# Mutating a nanobody against a MerR regulatory protein

This site on the regulatory protein MerR from Pseudonocardiaceae posed a mixed chemical problem. Its largely helical surface placed leucines, isoleucines and a tyrosine among arginines and glutamates, so groups that are readily buried lay beside charges that are costly to separate from water.

Target sequence: MINRRLLTTGELAEVLGISRGTLNRYVRQGLLVPTETTLRGHRRWNVEDVRRQIAEIRQRESSGE

Starting nanobody: QVQLQESGGGLVQAGGSLRLSCTTSGRTDDIDIVSWFRQAPGEEREFVGAIILIEGETYYADSVKGRFTISRDNAKNTFYLQMNSLKTEDTAVYYCAAGRGLRLSRREESYNYWGQGTQVTVSS

The two are predicted to dock like this:
Amino acid sequence: MINRRLLTTGELAEVLGISRGTLNRYVRQGLLVPTETTLRGHRRWNVEDVRRQIAEIRQRESSGE
Amino acid sequence: QVQLQESGGGLVQAGGSLRLSCTTSGRTDDIDIVSWFRQAPGEEREFVGAIILIEGETYYADSVKGRFTISRDNAKNTFYLQMNSLKTEDTAVYYCAAGRGLRLSRREESYNYWGQGTQVTVSS
Repeated sequence: MINRRLLTTGELAEVLGISRGTLNRYVRQGLLVPTETTLRGHRRWNVEDVRRQIAEIRQRESSGE
Repeated sequence: QVQLQESGGGLVQAGGSLRLSCTTSGRTDDIDIVSWFRQAPGEEREFVGAIILIEGETYYADSVKGRFTISRDNAKNTFYLQMNSLKTEDTAVYYCAAGRGLRLSRREESYNYWGQGTQVTVSS
């Protein structure tokens, strides 16, 4: 069950313990995709969705440990 | 690019503790993993532990698990290696290293940036 409100990019960066610049890099590189984009173009994030995306990346890159 | 500087090394009695610091500067949003390696004379460089910056997961070599702890100061670009219950076999030059990627690597070849190292000597 997704029990979480959508976060802004700044809120997500704080939750993940990274800078907004790092999170912006992940979006530019296509490593992370926002859960939704508002009608005005603002990015919104569900933390469980983000964690799922990270887990998938780690599985795809598992060629050495 | 990214610069790393270790500090906190020194001479300590077996059973003692030391805390090493790794201060990062430059383009610090260009790194995703910070790791510690060590090298004793005549040995290959050995993985000690790592922290993945996204959500702060830590990993340790079996030889140090339970004795060493990695942490970071979110307000500073500084990472710590707390070393407790030190043994003579922990004597080595300790290096911090930084790299990209969201998955742990224990291989030194995966890290792009390296500090100069700090000597830790554990006497009996």

All structures and binding outcomes here were computed, and none was measured. Numbering runs sequentially along each chain, without an antibody scheme. Each candidate was made by mutating the current lead, initially the starting nanobody, and its mutations were kept only if it took the lead.

## R103E + R107K

In the binder's CDR3, R103 lay against target R58, E61 and S62, while R107 had no lasting contact. The mutated candidate roughly matched the current lead in predicted binding. E103 still touched target R58 and E61 and added a backbone hydrogen bond to E61, suggesting that positive charge was dispensable in this setting.

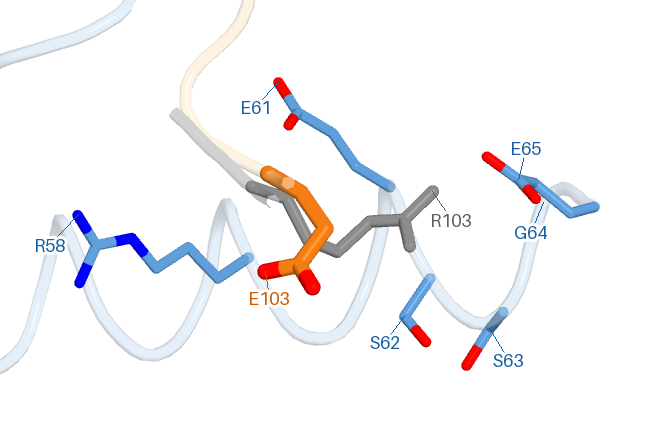
R103E near target R58, E61 and S62, with the old side chain gray, the new one orange and target residues blue. In every panel, a dashed line is a polar contact in that particular model; the text counts only contacts that most of the models share.

## D29S + E55W

D29 in CDR1 made backbone hydrogen bonds to target T22 and R25. E55 in CDR2 touched target L16 and R51, bonding backbone to backbone with the former and forming a salt bridge with the latter. Predicted affinity came out about even. S29 kept the backbone bonds, and W55 settled against target I54, I57 and R58. This new packing may have offset the lost glutamate interactions.

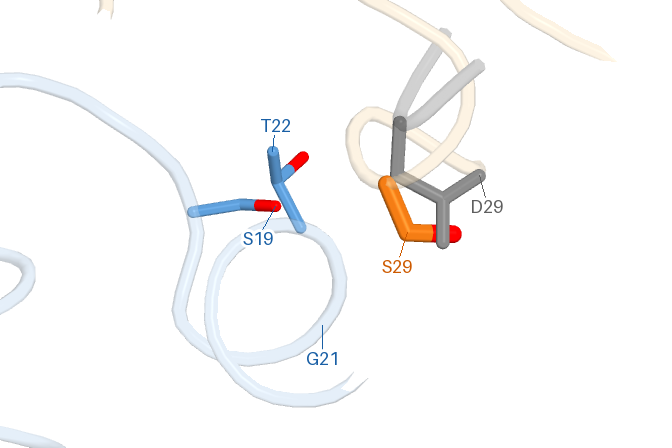
D29S beside target S19, G21 and T22.

## D29K + D32W

Near the backbone bonds of D29, binder D32 formed a salt bridge with target R25 and both rested against and hydrogen-bonded to Y26. The mutations were predicted to be highly unfavorable. The candidate could not be placed reliably on the target. Replacing acids with a cation and a bulky ring probably suited the surroundings of target R25 poorly.

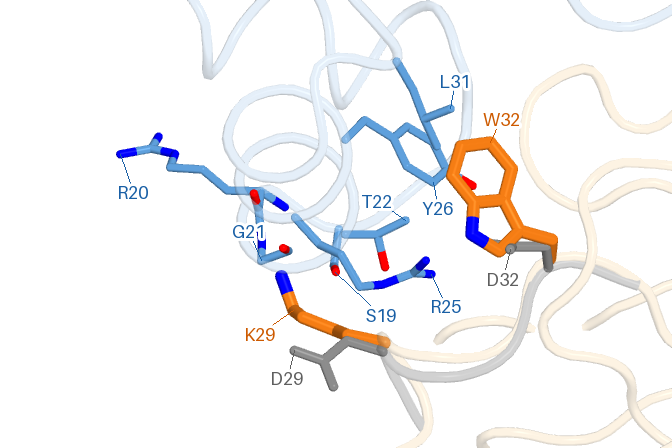
D29K + D32W overlaid on the current lead's pose, near target T22, R25 and Y26.

## I54Q + R103L

Binder I54 in CDR2 nestled against target L16, I18 and I54, while R103 met target R58, E61 and S62. These mutations produced far looser predicted binding. No dependable pose emerged. A polar amide in a hydrophobic patch was a plausible cause, although its effect could not be separated from that of R103L.

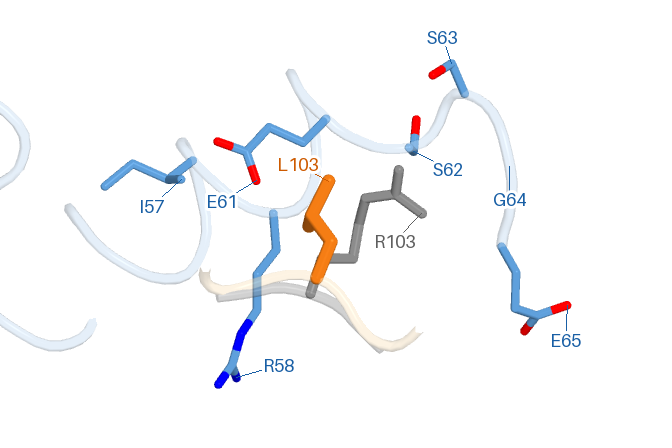
R103L overlaid on the current lead's pose, near target R58, E61 and S62.

## I52F + R100Q

I52 in CDR2 only grazed target R58, and R100 in CDR3 had no persistent partner. The candidate showed a large gain in predicted affinity and became the current lead. F52 and binder Y59 now lay against target R58, and binder L102 reached target L32, although framework R72 lost its bond to target G17. An aromatic face suits arginine's flat, charged end. Q100 made no steady contact, but removing a cation near an arginine-rich site may also have helped.

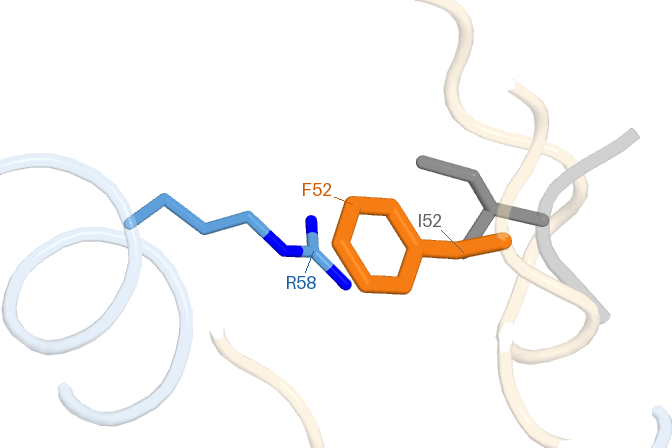
I52F beside target R58.

## D32G + R106E

D32 held target R25 and Y26, whereas R106 in CDR3 had no regular contact. Introducing the pair brought a decline in predicted binding. G32 merely brushed its former partners, E106 remained unengaged, and binder Y59 left target R58. Losing the aspartate's salt bridge and hydrogen bond was the likeliest cost.

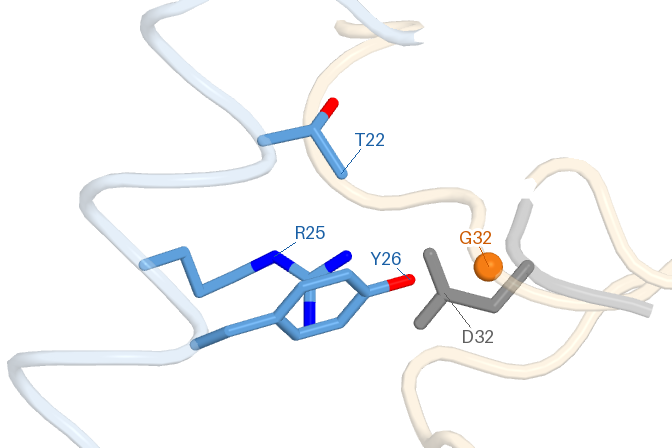
D32G beside target T22, R25 and Y26.

## E55G + L104K

E55 engaged target L16 and R51, and L104 in CDR3 scarcely reached target E61. In the prediction, this combination fell far short of the current lead. K104 leaned on target E61, but G55 held no steady contact, and binder I54 parted from target I54. Unlike tryptophan earlier, glycine offered no substitute packing, which may explain the difference.

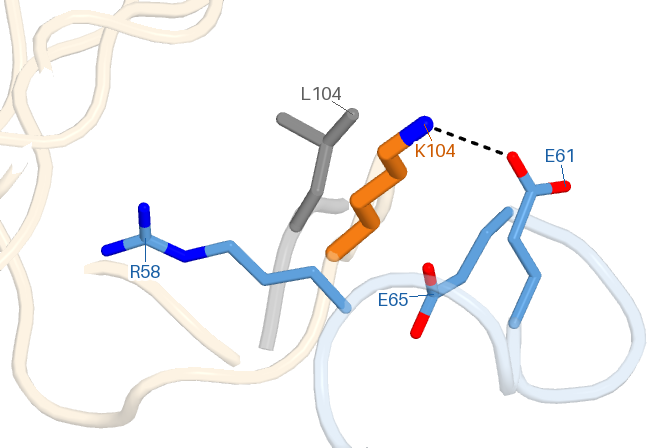
L104K near target R58, E61 and E65.

## Y59Q + R106H

Y59 in CDR2 rested on target R58, while R106 had no stable partner. Set against the current lead, predicted affinity came out behind. Neither new residue engaged the target steadily, pointing to the lost aromatic contact with the arginine as the probable cause.

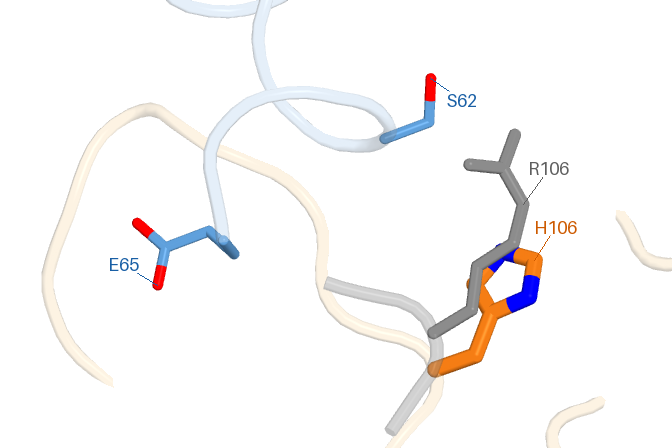
R106H near target S62 and E65.

## G99A + L102F

In CDR3, G99 made no sustained contact, while L102 sat among target Y26, L31, L32 and I57, with a backbone hydrogen bond to R58. The modelled effect on binding was strongly unfavorable. F102 kept the hydrophobic neighbors but lost that bond, binder Y59 slipped off target R58, and A99 stayed unengaged. The ring may have fitted poorly, or alanine may have altered the loop.

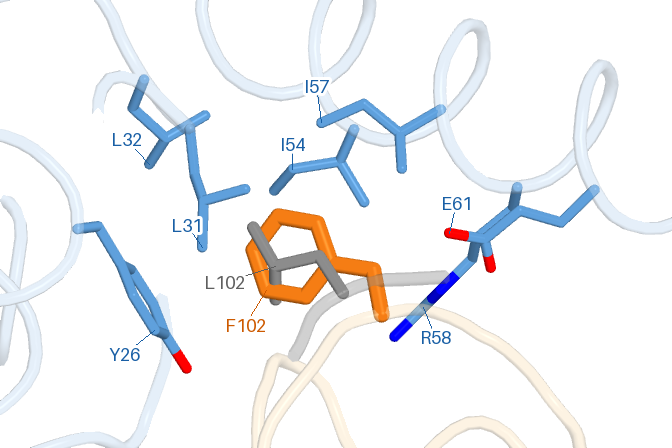
L102F among target Y26, L31, L32, I57 and R58.

## Y59D + R103Y

Y59 lay on target R58, and in this lead R103 touched target I57. The pair produced much weaker computed binding. D59 had no lasting contact, and Y103 met target E61 instead. As with glutamine at position 59, losing the ring probably hurt, and an acid near the arginine did not guarantee a salt bridge.

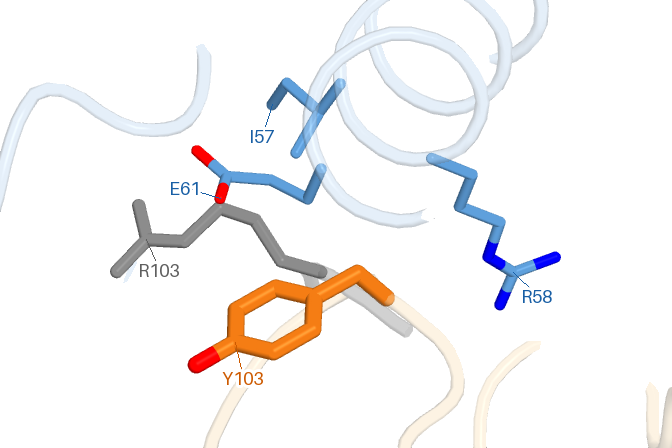
R103Y near target I57, R58 and E61.

## L53D + R106K

L53 in CDR2 skimmed target L16, G17 and I18, and R106 still lacked a steady partner. Predicted affinity rose, and the candidate became the current lead, retaining I52F + R100Q. D53 settled against target I18 and K106 against target E65, while binder E55 lost its packing on target R51 but kept the salt bridge. Both new charges plausibly suited their surroundings, though neither mutation was tested alone.

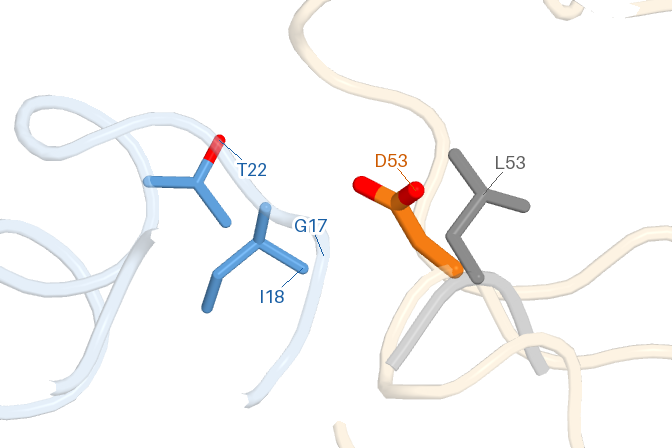
L53D beside target G17, I18 and T22.

## D30Y + L102F

D30 in CDR1 lightly touched target R25, and L102 occupied the patch of target Y26, L31, L32 and I57. Introducing these mutations brought a steep decline in predicted binding. Y30 lay against target R25, while F102 kept the leucine's contacts and added target I54. The contacts did not explain the loss, but a second setback involving phenylalanine suggested that leucine fitted better.

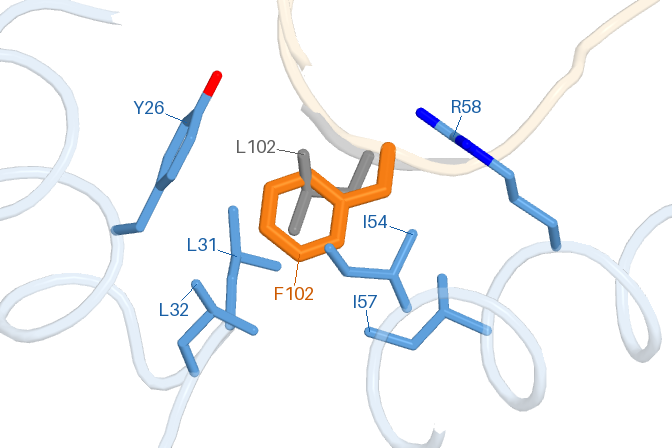
L102F among target Y26, L31, L32, I54 and I57.

## R103I + K106N

R103 now touched target I57 and E61, forming a salt bridge with the latter, and K106 met target E65. This set was predicted to underperform the current lead by a wide margin. I103 preserved the packing without the bridge, and N106 disengaged. Since glutamate had been tolerated at 103 before that bridge appeared, the cost may have reflected the newer setting or the loss of K106.

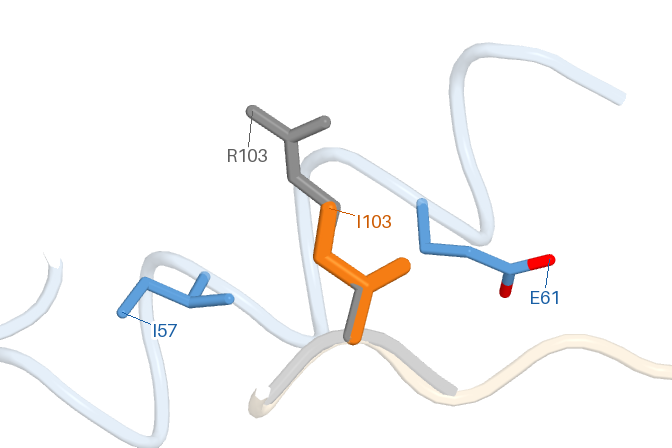
R103I beside target I57 and E61.

## F52W + E55Q

F52 lay against target R58, while E55 bonded to the backbone of target L16 and paired with R51. The candidate's computed affinity came out far behind. Q55 kept the L16 contacts and added a bond to the backbone of target V15, but lost the salt bridge. W52 still met target R58, whereas binder Y59 lost its packing and hydrogen bond there. The missing charge, crowding by the larger ring, or both could have been responsible.

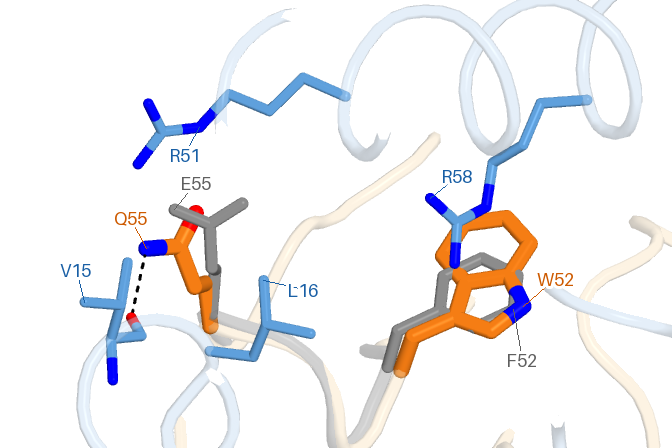
F52W + E55Q near target V15, L16, R51 and R58.

## E57Q + L102E

E57 in CDR2 formed a salt bridge with target R58, and L102 covered the hydrophobic patch around target Y26 and I57. The prediction was sharply unfavorable. No trustworthy pose was obtained. Burying a carboxylate among nonpolar groups would be costly, and neutralizing E57 probably compounded the problem.

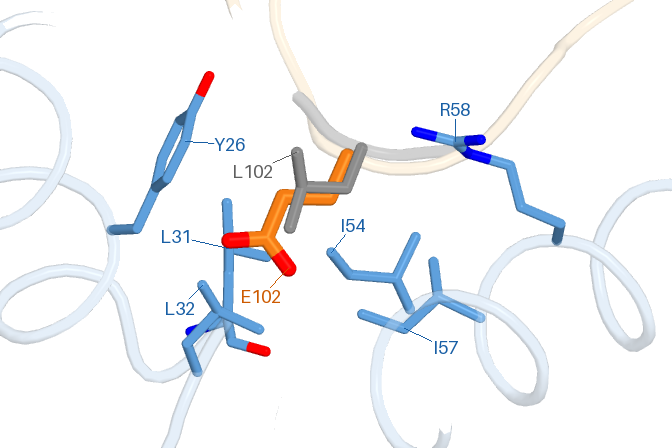
L102E overlaid on the current lead's pose, among target Y26, L31, L32 and I57.

## D32L + G101I

D32 engaged target R25 and Y26, while G101 in CDR3 just reached target L31. Together the mutations produced far looser predicted binding. The complex had no well-defined arrangement. Like glycine and tryptophan before it, leucine could not reproduce the aspartate's polar bonds, and isoleucine may also have strained CDR3.

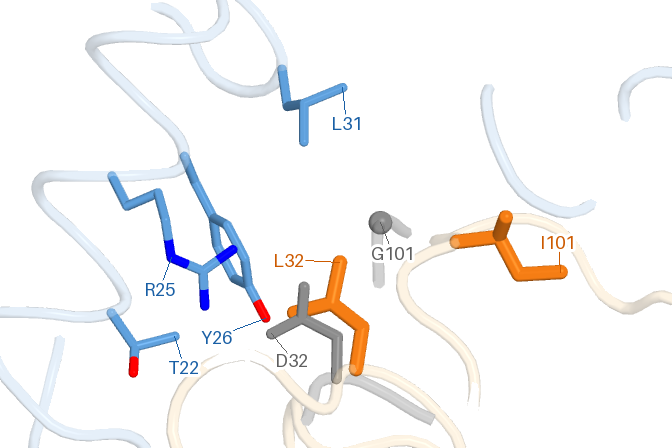
D32L + G101I overlaid on the current lead's pose, near target R25, Y26 and L31.

## D30E + G101V

D30 and G101 made only glancing contact with target R25 and L31, respectively. The candidate showed a loss of predicted affinity. E30 remained marginal and V101 had no steady contact, while binder L102 left target L32 and binder Y59 lost its hydrogen bond to target R58. A branched residue replacing glycine may have shifted the neighboring leucine.

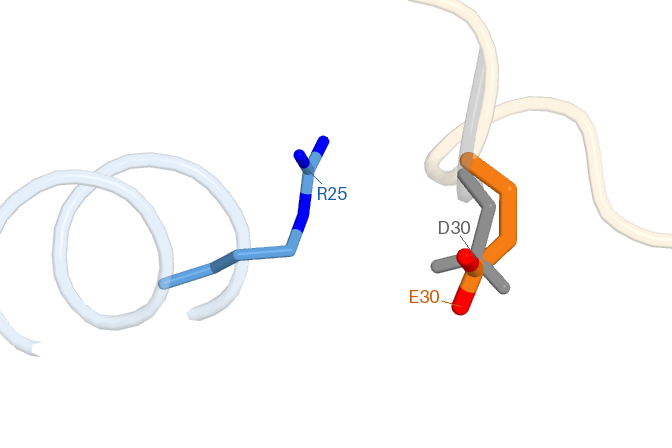
D30E beside target R25.

## What this target wants from a binder

The best design carried I52F + L53D + R100Q + R106K and was predicted to bind far better than the starting nanobody, with a confidently modelled interface.

Final sequence: QVQLQESGGGLVQAGGSLRLSCTTSGRTDDIDIVSWFRQAPGEEREFVGAIFDIEGETYYADSVKGRFTISRDNAKNTFYLQMNSLKTEDTAVYYCAAGQGLRLSKREESYNYWGQGTQVTVSS

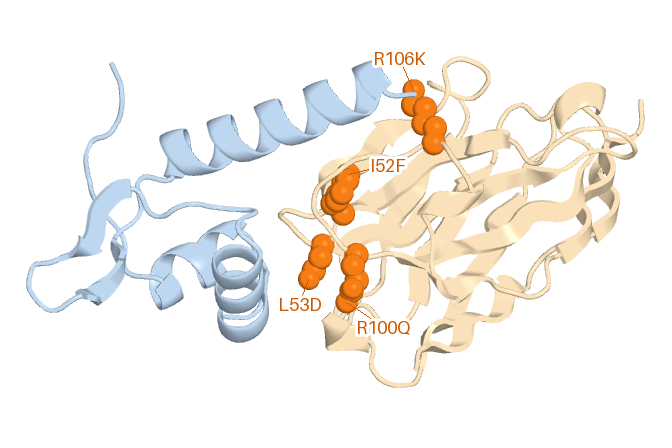
The final complex, with the target pale blue, the binder pale orange and the side chains of I52F + L53D + R100Q + R106K as orange spheres.

The predictions favored aliphatic side chains on the hydrophobic patches: binder I54 against target L16, I18, Y26 and I54, and binder L102 against target Y26, L31, L32 and I57. Around target R58, they favored the binder's aromatic F52 and Y59 together with acidic E57. Complementary charges bordered this core, with binder D32 and E55 pairing with target R25 and R51, and binder R103 and K106 meeting target E61 and E65.

Because mutations came in pairs, the cautions remained inferences. The predictions disfavored polar replacements at binder position 54, a ring or an acid at 102, branching at 101, and loss of D32 or Y59. Giving up the salt bridge of E55 was tolerated only when a large side chain supplied new packing.